Client: A tryptophan sits on one strand of my target, a head-tail adaptor protein from Fusobacterium, sharing the site with an arginine and a lysine. I have a 76-residue minibinder for it.

The target sequence: MSTLASRLQNRIEIWRRKKVSTDIGDSFEPVLFKKVWADIIPLSASTSEGQADTQNSKTKFKVIIRKNDILQSDYLIYKEFKLEIEYIIPSFDRKGYTEIYALLIKE

The starting binder: SSPFDRMFARMMRRYERFVQRRGGNLEGVPYSPEAQQILADFKAEAAQLGRDFSEMTAEEFLEIYLDYARDMREQQ

Predicted complex (target, then binder):
Amino acid sequence: MSTLASRLQNRIEIWRRKKVSTDIGDSFEPVLFKKVWADIIPLSASTSEGQADTQNSKTKFKVIIRKNDILQSDYLIYKEFKLEIEYIIPSFDRKGYTEIYALLIKE
Amino acid sequence: SSPFDRMFARMMRRYERFVQRRGGNLEGVPYSPEAQQILADFKAEAAQLGRDFSEMTAEEFLEIYLDYARDMREQQ
């Protein structure tokens, strides 16, 4: 069911921590790496498991973007939601798309 | 197929015809007036269908066209 057009539904941000050197030492600061178009597919647990669930536990997303230099250590911003990358499936897909499995981060 | 899917396909065919008139040469294509007009029309028609592509760049639109062209070759 995934089409090229379906992968244009959402605009998301890829953020990366970059080493920043100062006179007194190194630090790591988040910087925007790139904005990309994405399909975002919720994978949250079904309500049959959900008696103990909070909105932040087991909230998972499949994120489909064009092939990109995204890193396991990057994180995603979708609207106001921060998503931690759980793992990346490299492009086995001959269409040049990358699948990212990510978790919603609560404060 | 949805109205957005039909509109998107129409824009991809317009882009393809433009690229073919250049003999397939992609140099400078996203910055050409015709490619920019196709992108502008895409944004306007998408907005009428409730989709916001104001942030889409000319370079991104070319990359989408290249994916479309690759998909079409793989169907043959």
């Amino acid at each position: 069911m995934s089409t090229l057009a379906s992968r244009l539904q959402n605009r998301i941000e890829i953020w990366r921590r970059k080493k920043v050197s100062t006179d007194i030492g190194d630090s790591f600061e988040p910087v925007l790496f790139k904005k990309v178009w994405a399909d975002i597919i919720p994978l949250s647990a079904s309500t049959s498991e959900g008696q103990a669930d909070t909105q932040n536990s087991k909230t998972k997303f499949k994120v489909i973007i064009r092939k990109n230099d995204i890193l396991q250590s990057d994180y995603l911003i979708y609207k106001e939601f921060k998503l931690e990358i759980e793992y990346i499936i490299p492009s086995f897909d001959r269409k040049g798309y990358t699948e990212i499995y990510a978790l919603l981060i609560k404060e | 197929s949805s109205p957005f899917d039909r509109m998107f396909a129409r824009m991809m065919r317009r882009y393809e015809r433009f690229v073919q008139r250049r003999g397939g040469n992609l140099e400078g294509v996203p910055y050409s007036p015709e490619a920019q007009q196709i992108l502008a029309d895409f944004k306007a028609e998408a907005a009428q269908l409730g989709r916001d592509f104001s942030e889409m760049t000319a370079e991104e639109f070319l990359e989408i066209y290249l994916d479309y062209a690759r998909d079409m070759r793989e169907q043959q």

Consultant: That is the target's Trp37, with Arg11 and Lys35. The site also includes its N-terminal stretch, Arg66 and Tyr97. Every structure and outcome here comes from computed models assessed at the interface, and none is measured. Each design is compared with the incumbent, the best binder so far.

Client: What does E63L/A69V do to the starting binder?

Consultant: Both positions are in the binder's third helix. Glu63 forms a salt bridge with target Arg66, while Ala69 has no stable contact. The pair is predicted to be advantageous and becomes the incumbent. Leu63 still rests against Arg66, and Val69 stays off the target. Binder Asp71 gains a hydrogen bond to the backbone of target Leu4, so the helix may settle better, though neither substitution can be credited alone.

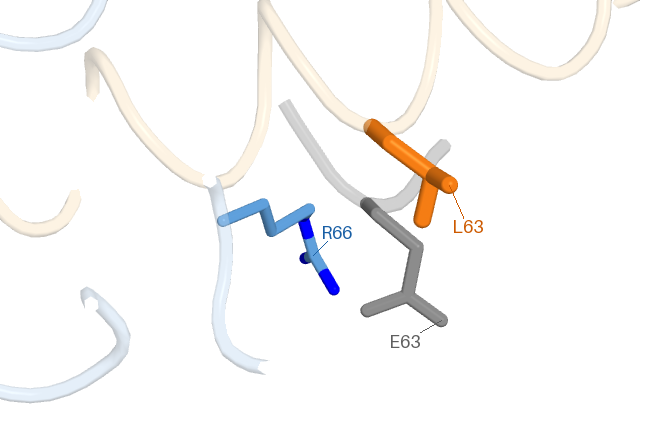
E63L beside target Arg66, with the old side chain gray, the new one orange and target residues blue. Each close-up shows one of several predicted models, with close polar atoms joined by dashes; the text follows the consensus of the predictions, so the two can differ.

Client: And D67M/Y68L, further along that helix?

Consultant: Asp67 pairs with target Arg66 and touches Tyr97; Tyr68 lies against target Thr3. This design is predicted to be severely damaging, with no reliable placement of the binder. Losing a charge pair and an aromatic ring together could explain that.

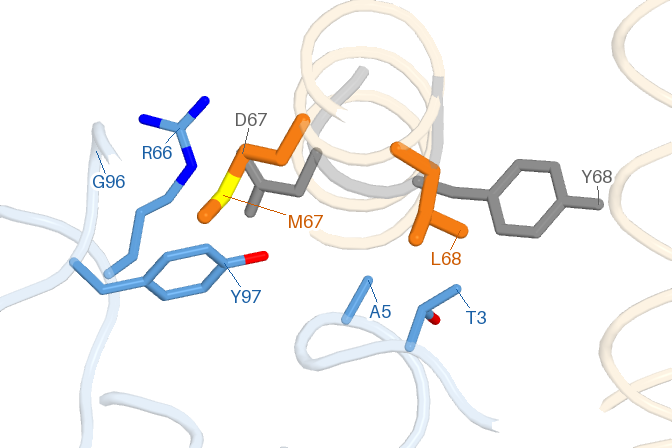
D67M/Y68L overlaid on the incumbent's pose, with target Thr3, Ala5, Arg66 and Tyr97.

Client: How about F8A/R51K/Y68F?

Consultant: Phe8, in the first helix, covers target Ala5 and Ser6. Arg51, in a loop, hydrogen-bonds to target Gln9, and Tyr68 meets Thr3. Together the substitutions are predicted to be heavily damaging. Lys51 keeps the bond, but Ala8 and Phe68 only graze the target, and binder Asp71 loses its hydrogen bonds. The fit around the target's N-terminus probably loosens.

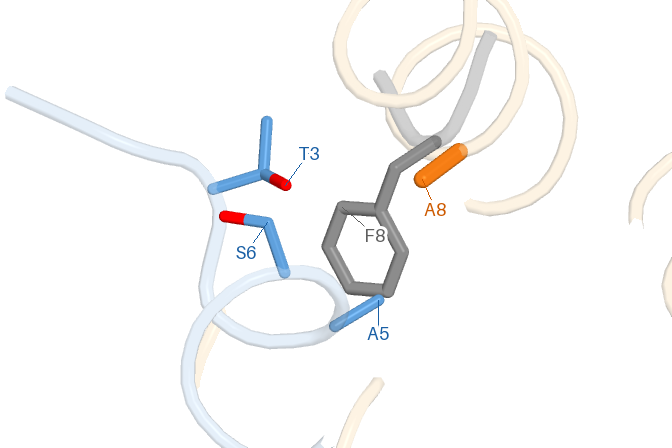
F8A with target Thr3, Ala5 and Ser6.

Client: What about F8L/I64M?

Consultant: Phe8 lies over target Ala5 and Ser6, and third-helix Ile64 brushes target Ala5 and Leu8. The combination is predicted to be damaging. Leu8 of the binder holds Ser6 but loses Ala5, and Met64 makes only glancing contacts. Leucine may cover this patch less well than a flat ring.

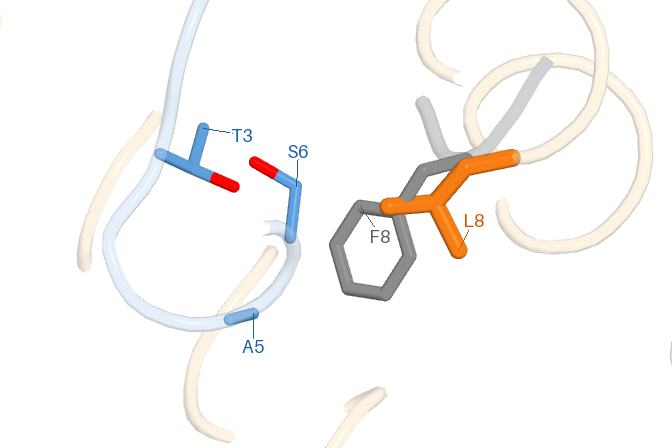
F8L beside target Thr3, Ala5 and Ser6.

Client: How does E27A/A35G/I64S fare?

Consultant: Glu27, in a loop, and Ala35, in the second helix, have no lasting contacts; Ile64 skims target Ala5 and Leu8. This set is predicted to be advantageous, making it the new incumbent. Ser64 lightly touches target Ala5 and Arg66, and the other two remain off the interface. Binder Asp5 gains a hydrogen bond to target Ser6, and binder Glu60 leans on Trp37. A smaller residue at 64 may allow a closer approach, but it is not tested alone.

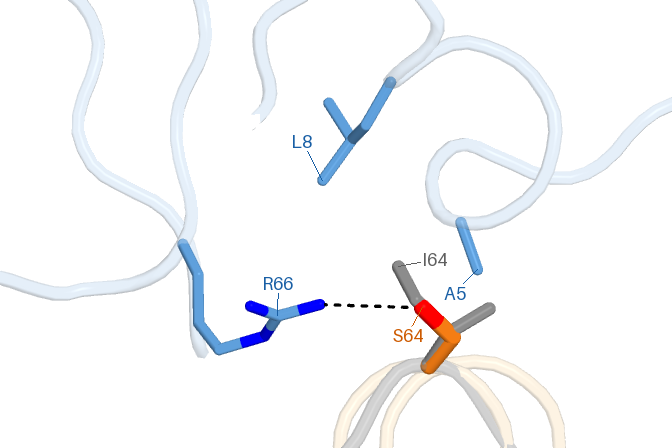
I64S among target Ala5, Leu8 and Arg66.

Client: And F8M by itself?

Consultant: It replaces the ring over target Ala5 and Ser6, and is predicted to be very damaging. Met8 retains only Ser6. Binder Tyr68 leaves target Thr3, and binder Asp71 loses its bonds to the target backbone. The rigid ring seems to help position its neighbours.

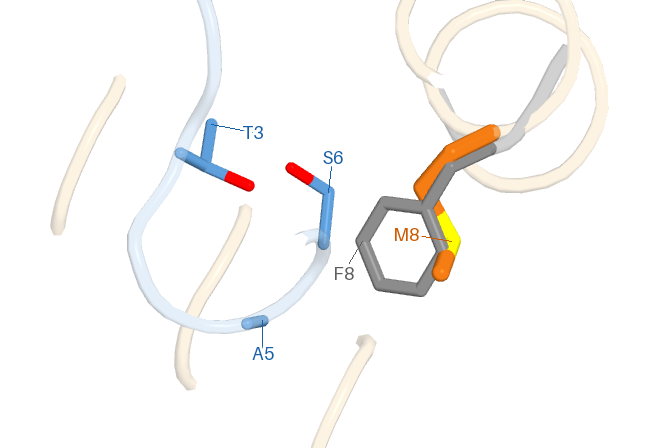
F8M near target Thr3, Ala5 and Ser6.

Client: What happens with F4L?

Consultant: Phe4, a helical turn earlier, contacts target Ser6 and Gln9. Leucine there is predicted to be damaging. It keeps Gln9 but lets go of Ser6, suggesting that the ring's breadth is needed to span both.

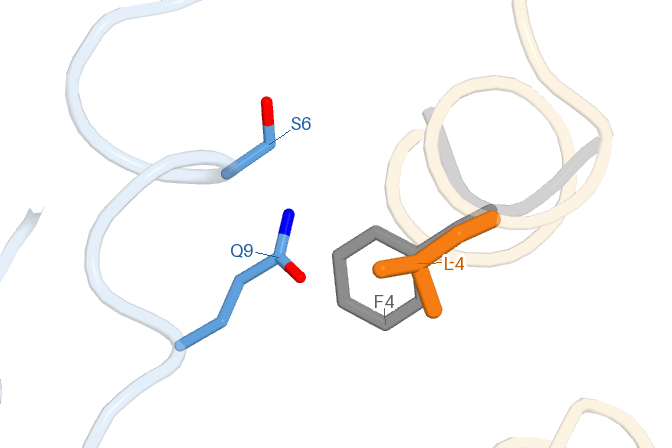
F4L with target Ser6 and Gln9.

Client: And E60V?

Consultant: Glu60, in the third helix, forms a salt bridge with target Arg11 and both hydrogen-bonds to and rests on Trp37. The substitution is predicted to be severely damaging, leaving no dependable pose. Valine can supply neither the charge nor a hydrogen-bond acceptor, which is the likely cause.

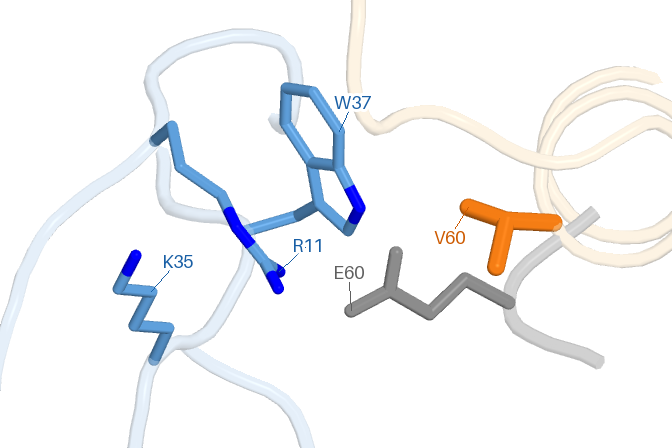
E60V facing target Arg11, Lys35 and Trp37.

Client: What does F53K do?

Consultant: Phe53, in a binder loop, sits against target Gln9 and Trp37. Lysine is predicted to be damaging. It still touches Trp37 and hydrogen-bonds to the Gln9 backbone, but that apparently fails to repay the lost aromatic surface. A positive charge may also be unwelcome near target Arg11 and Lys35.

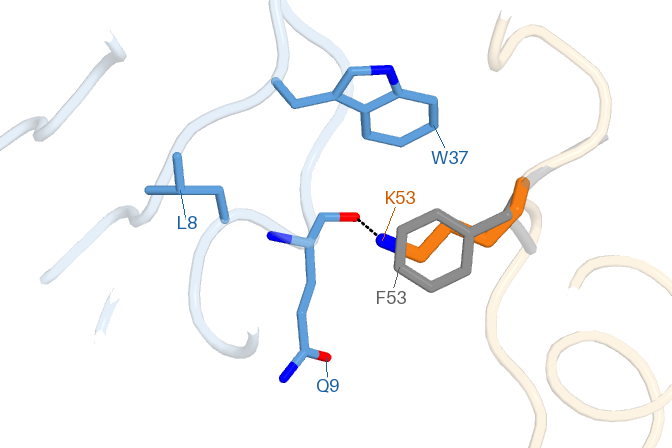
F53K beside target Leu8, Gln9 and Trp37.

Client: How about D52S/E60P?

Consultant: Loop residue Asp52 grazes target Trp37, while Glu60 engages both Trp37 and Arg11. The pair is predicted to be highly damaging, and the binder's position becomes uncertain. Proline removes the carboxylate and may disturb the helix; the serine's share is unknown.

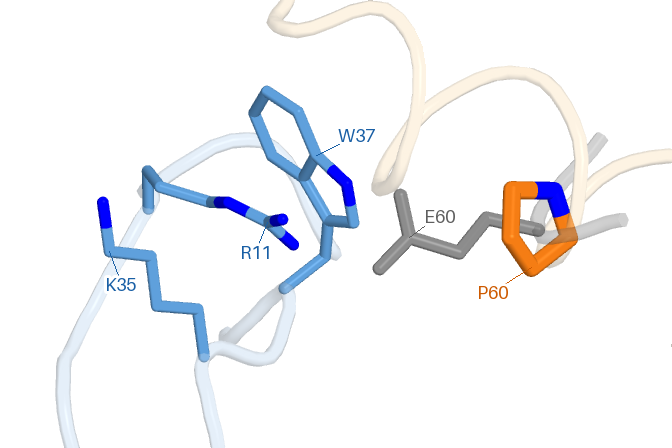
E60P superposed on the incumbent's pose, with target Arg11, Lys35 and Trp37.

Client: And D71T?

Consultant: Asp71, in the third helix, hydrogen-bonds to the backbone of target Leu4 and Ala5 and to Tyr97, and lies against Thr3 and Tyr97. Threonine is predicted to be strongly damaging. Of those contacts, only Thr3 survives. A carboxylate suits the exposed backbone NH groups at the start of a helix, and a single hydroxyl probably cannot replace it.

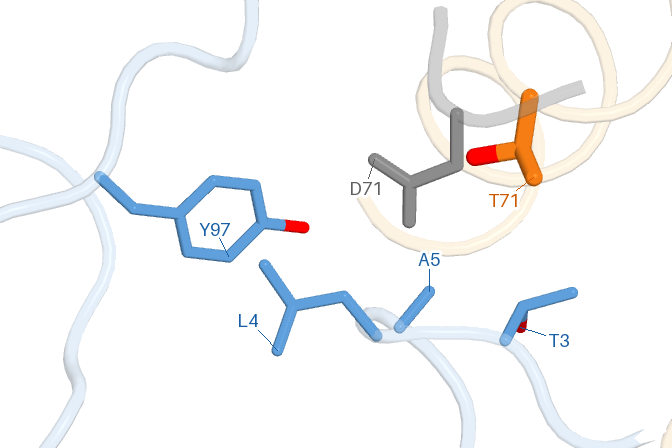
D71T with target Thr3, Leu4, Ala5 and Tyr97.

Client: What about the amides, D71N/E74Q?

Consultant: Asp71 makes those same hydrogen bonds, and Glu74, a turn later, just reaches target Lys95. This design is predicted to be severely damaging, with no trustworthy complex. Asparagine keeps aspartate's shape, so charge may be what counts, although two charges disappear at once.

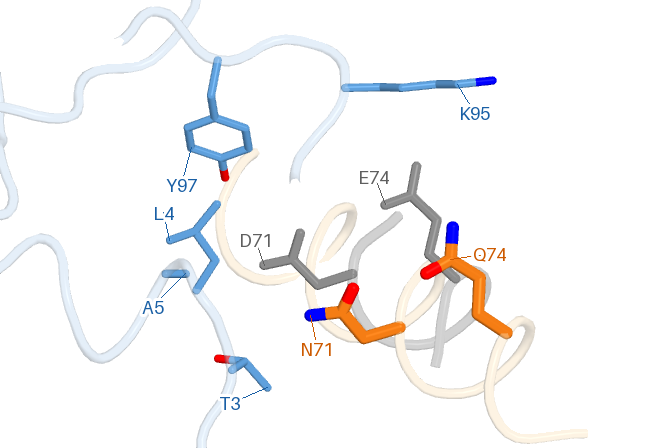
D71N/E74Q with target Thr3, Leu4, Ala5, Lys95 and Tyr97.

Client: How does F8M/R51N/D67G compare?

Consultant: Phe8 covers target Ala5 and Ser6, Arg51 bonds to Gln9, and Asp67 meets Arg66 and Tyr97. The trio is predicted to be very damaging, and no convincing pose emerges. F8M is costly alone, so this says little about the others, though glycine removes a salt bridge and tends to weaken helices.

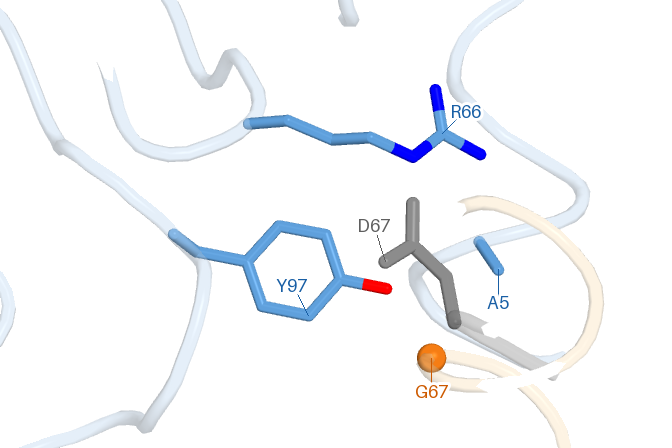
D67G near target Ala5, Arg66 and Tyr97.

Client: And E55D/E60D/R70E?

Consultant: Loop residue Glu55 bridges to target Arg11 and Lys35, Glu60 engages Arg11 and Trp37, and third-helix Arg70 hydrogen-bonds to the backbone of target Lys95. The changes are predicted to be heavily damaging. Asp55 keeps only Arg11, Asp60 keeps only Trp37, and Glu70 touches target Arg94 instead. The shorter acids seem to lack reach, but the charge reversal may contribute too.

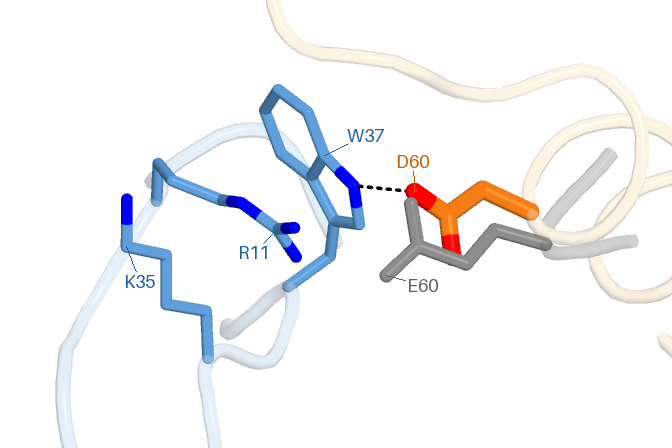
E60D facing target Arg11, Lys35 and Trp37.

Client: What comes of E55A/Y68L?

Consultant: Glu55 pairs with target Arg11 and Lys35, and Tyr68 rests on Thr3. A strongly damaging effect is predicted. Ala55 merely brushes Arg11 and Trp37. Leu68 still meets Thr3, but binder Asp71 loses its bond to the target Leu4 backbone. The missing salt bridges are a plausible cause, though the leucine cannot be cleared.

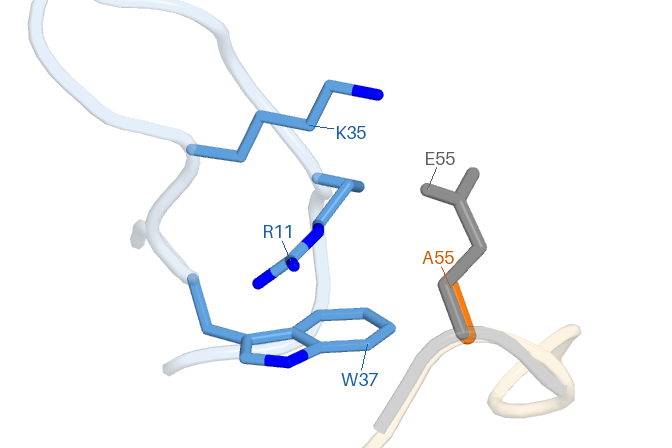
E55A with target Arg11, Lys35 and Trp37.

Client: And F8Y/E60G/E74K?

Consultant: Phe8 contacts target Ala5 and Ser6, Glu60 holds Arg11 and Trp37, and Glu74 skims Lys95. This combination is predicted to be severely damaging, with no credible docked arrangement. Losing the Glu60 side chain may be enough, so tyrosine at 8 remains an open question.

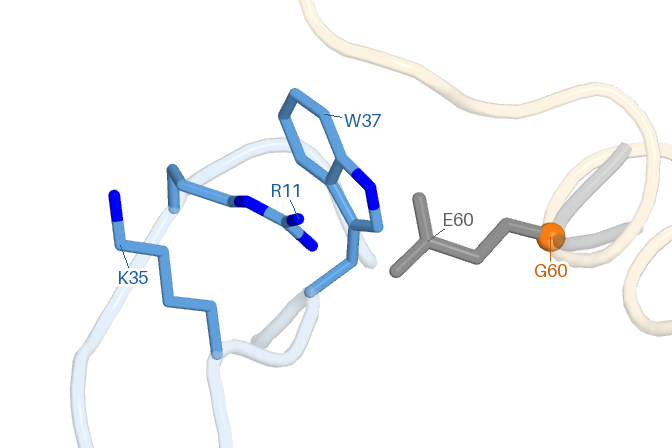
E60G laid over the incumbent's pose, with target Arg11, Lys35 and Trp37.

Client: What about Q75M?

Consultant: Gln75, near the end of the third helix, lightly touches target Ser2 and Thr3. Methionine is predicted to be tolerated, with essentially no change, so the incumbent stays. Met75 settles against target Met1 and Thr3, but contact with a probably mobile chain end may be worth little.

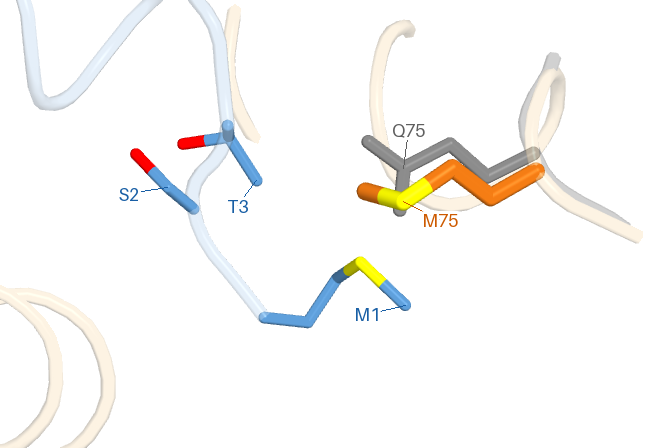
Q75M beside target Met1, Ser2 and Thr3.

Client: And D71M?

Consultant: Asp71 bonds to target Tyr97 and the backbone of Leu4 and Ala5. Its replacement is predicted to be highly damaging. Met71 lies against Thr3 and Leu4 but makes none of those hydrogen bonds. Nonpolar contact seems a poor exchange for the carboxylate.

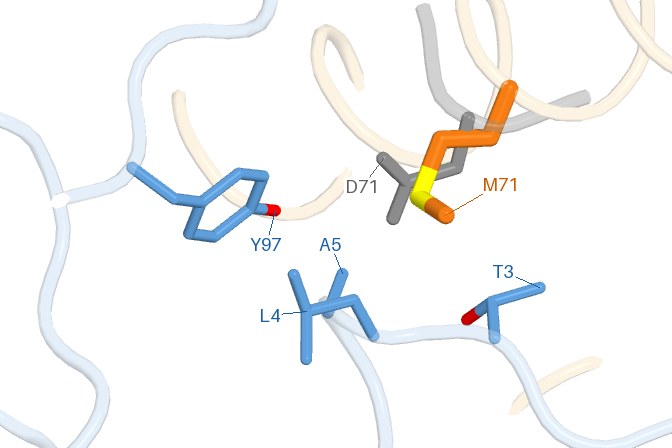
D71M among target Thr3, Leu4, Ala5 and Tyr97.

Client: What does R51V do?

Consultant: Arg51 hydrogen-bonds from its loop to target Gln9. Valine is predicted to be advantageous and takes over as the incumbent. It nestles against Gln9 without the bond. A compact side chain may cost less to immobilize, and it removes a positive charge facing a basic surface.

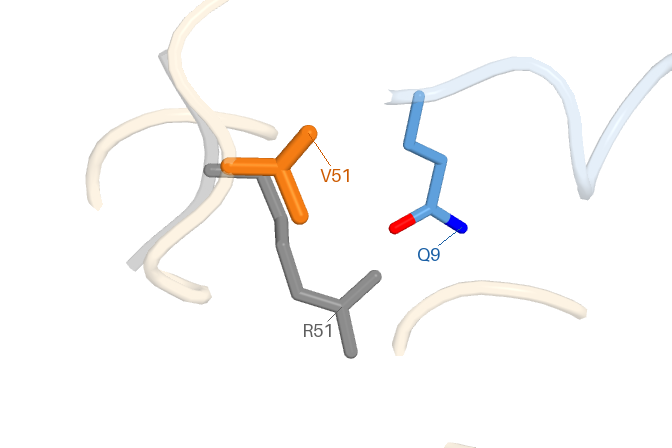
R51V next to target Gln9.

Client: Which design is best overall?

Consultant: That one, carrying E27A/A35G/R51V/E63L/I64S/A69V. It is predicted to be far better than the start, with a confidently modelled interface in which binder Ser64 hydrogen-bonds to target Arg66.

Its sequence: SSPFDRMFARMMRRYERFVQRRGGNLAGVPYSPEGQQILADFKAEAAQLGVDFSEMTAEEFLLSYLDYVRDMREQQ

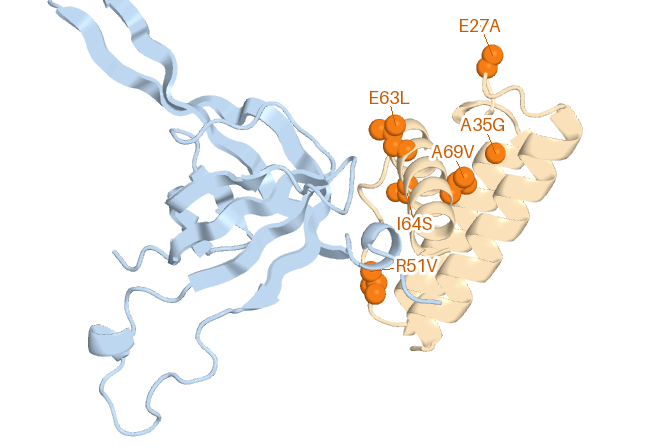
The final complex, with the target pale blue, the binder pale orange and side chains that differ from the start as orange spheres.

Client: So what does this target want from a binder?

Consultant: The predictions favor two acidic anchors: binder Glu60 at target Arg11 and Trp37, and binder Asp71 at the target's Leu4 and Ala5 backbone and Tyr97. They also favor aromatic rings, with binder Phe8 over target Ala5 and Ser6, Phe4 across Ser6 and Gln9, and Phe53 against Trp37.

Binder Glu55, Asp67, Tyr68 and Arg70 look worth keeping, although they change only alongside other residues. A compact nonpolar side chain suits binder position 51. Leucine at 63 and serine at 64 fit beside target Arg66, without separate evidence for either, and 75 accepts glutamine or methionine.

The models argue against neutralizing or shortening the interface acids at 55, 60 and 71, replacing the rings with aliphatic chains, or putting lysine at 53. Above all, they disfavor giving up either anchor's carboxylate for a nonpolar side chain.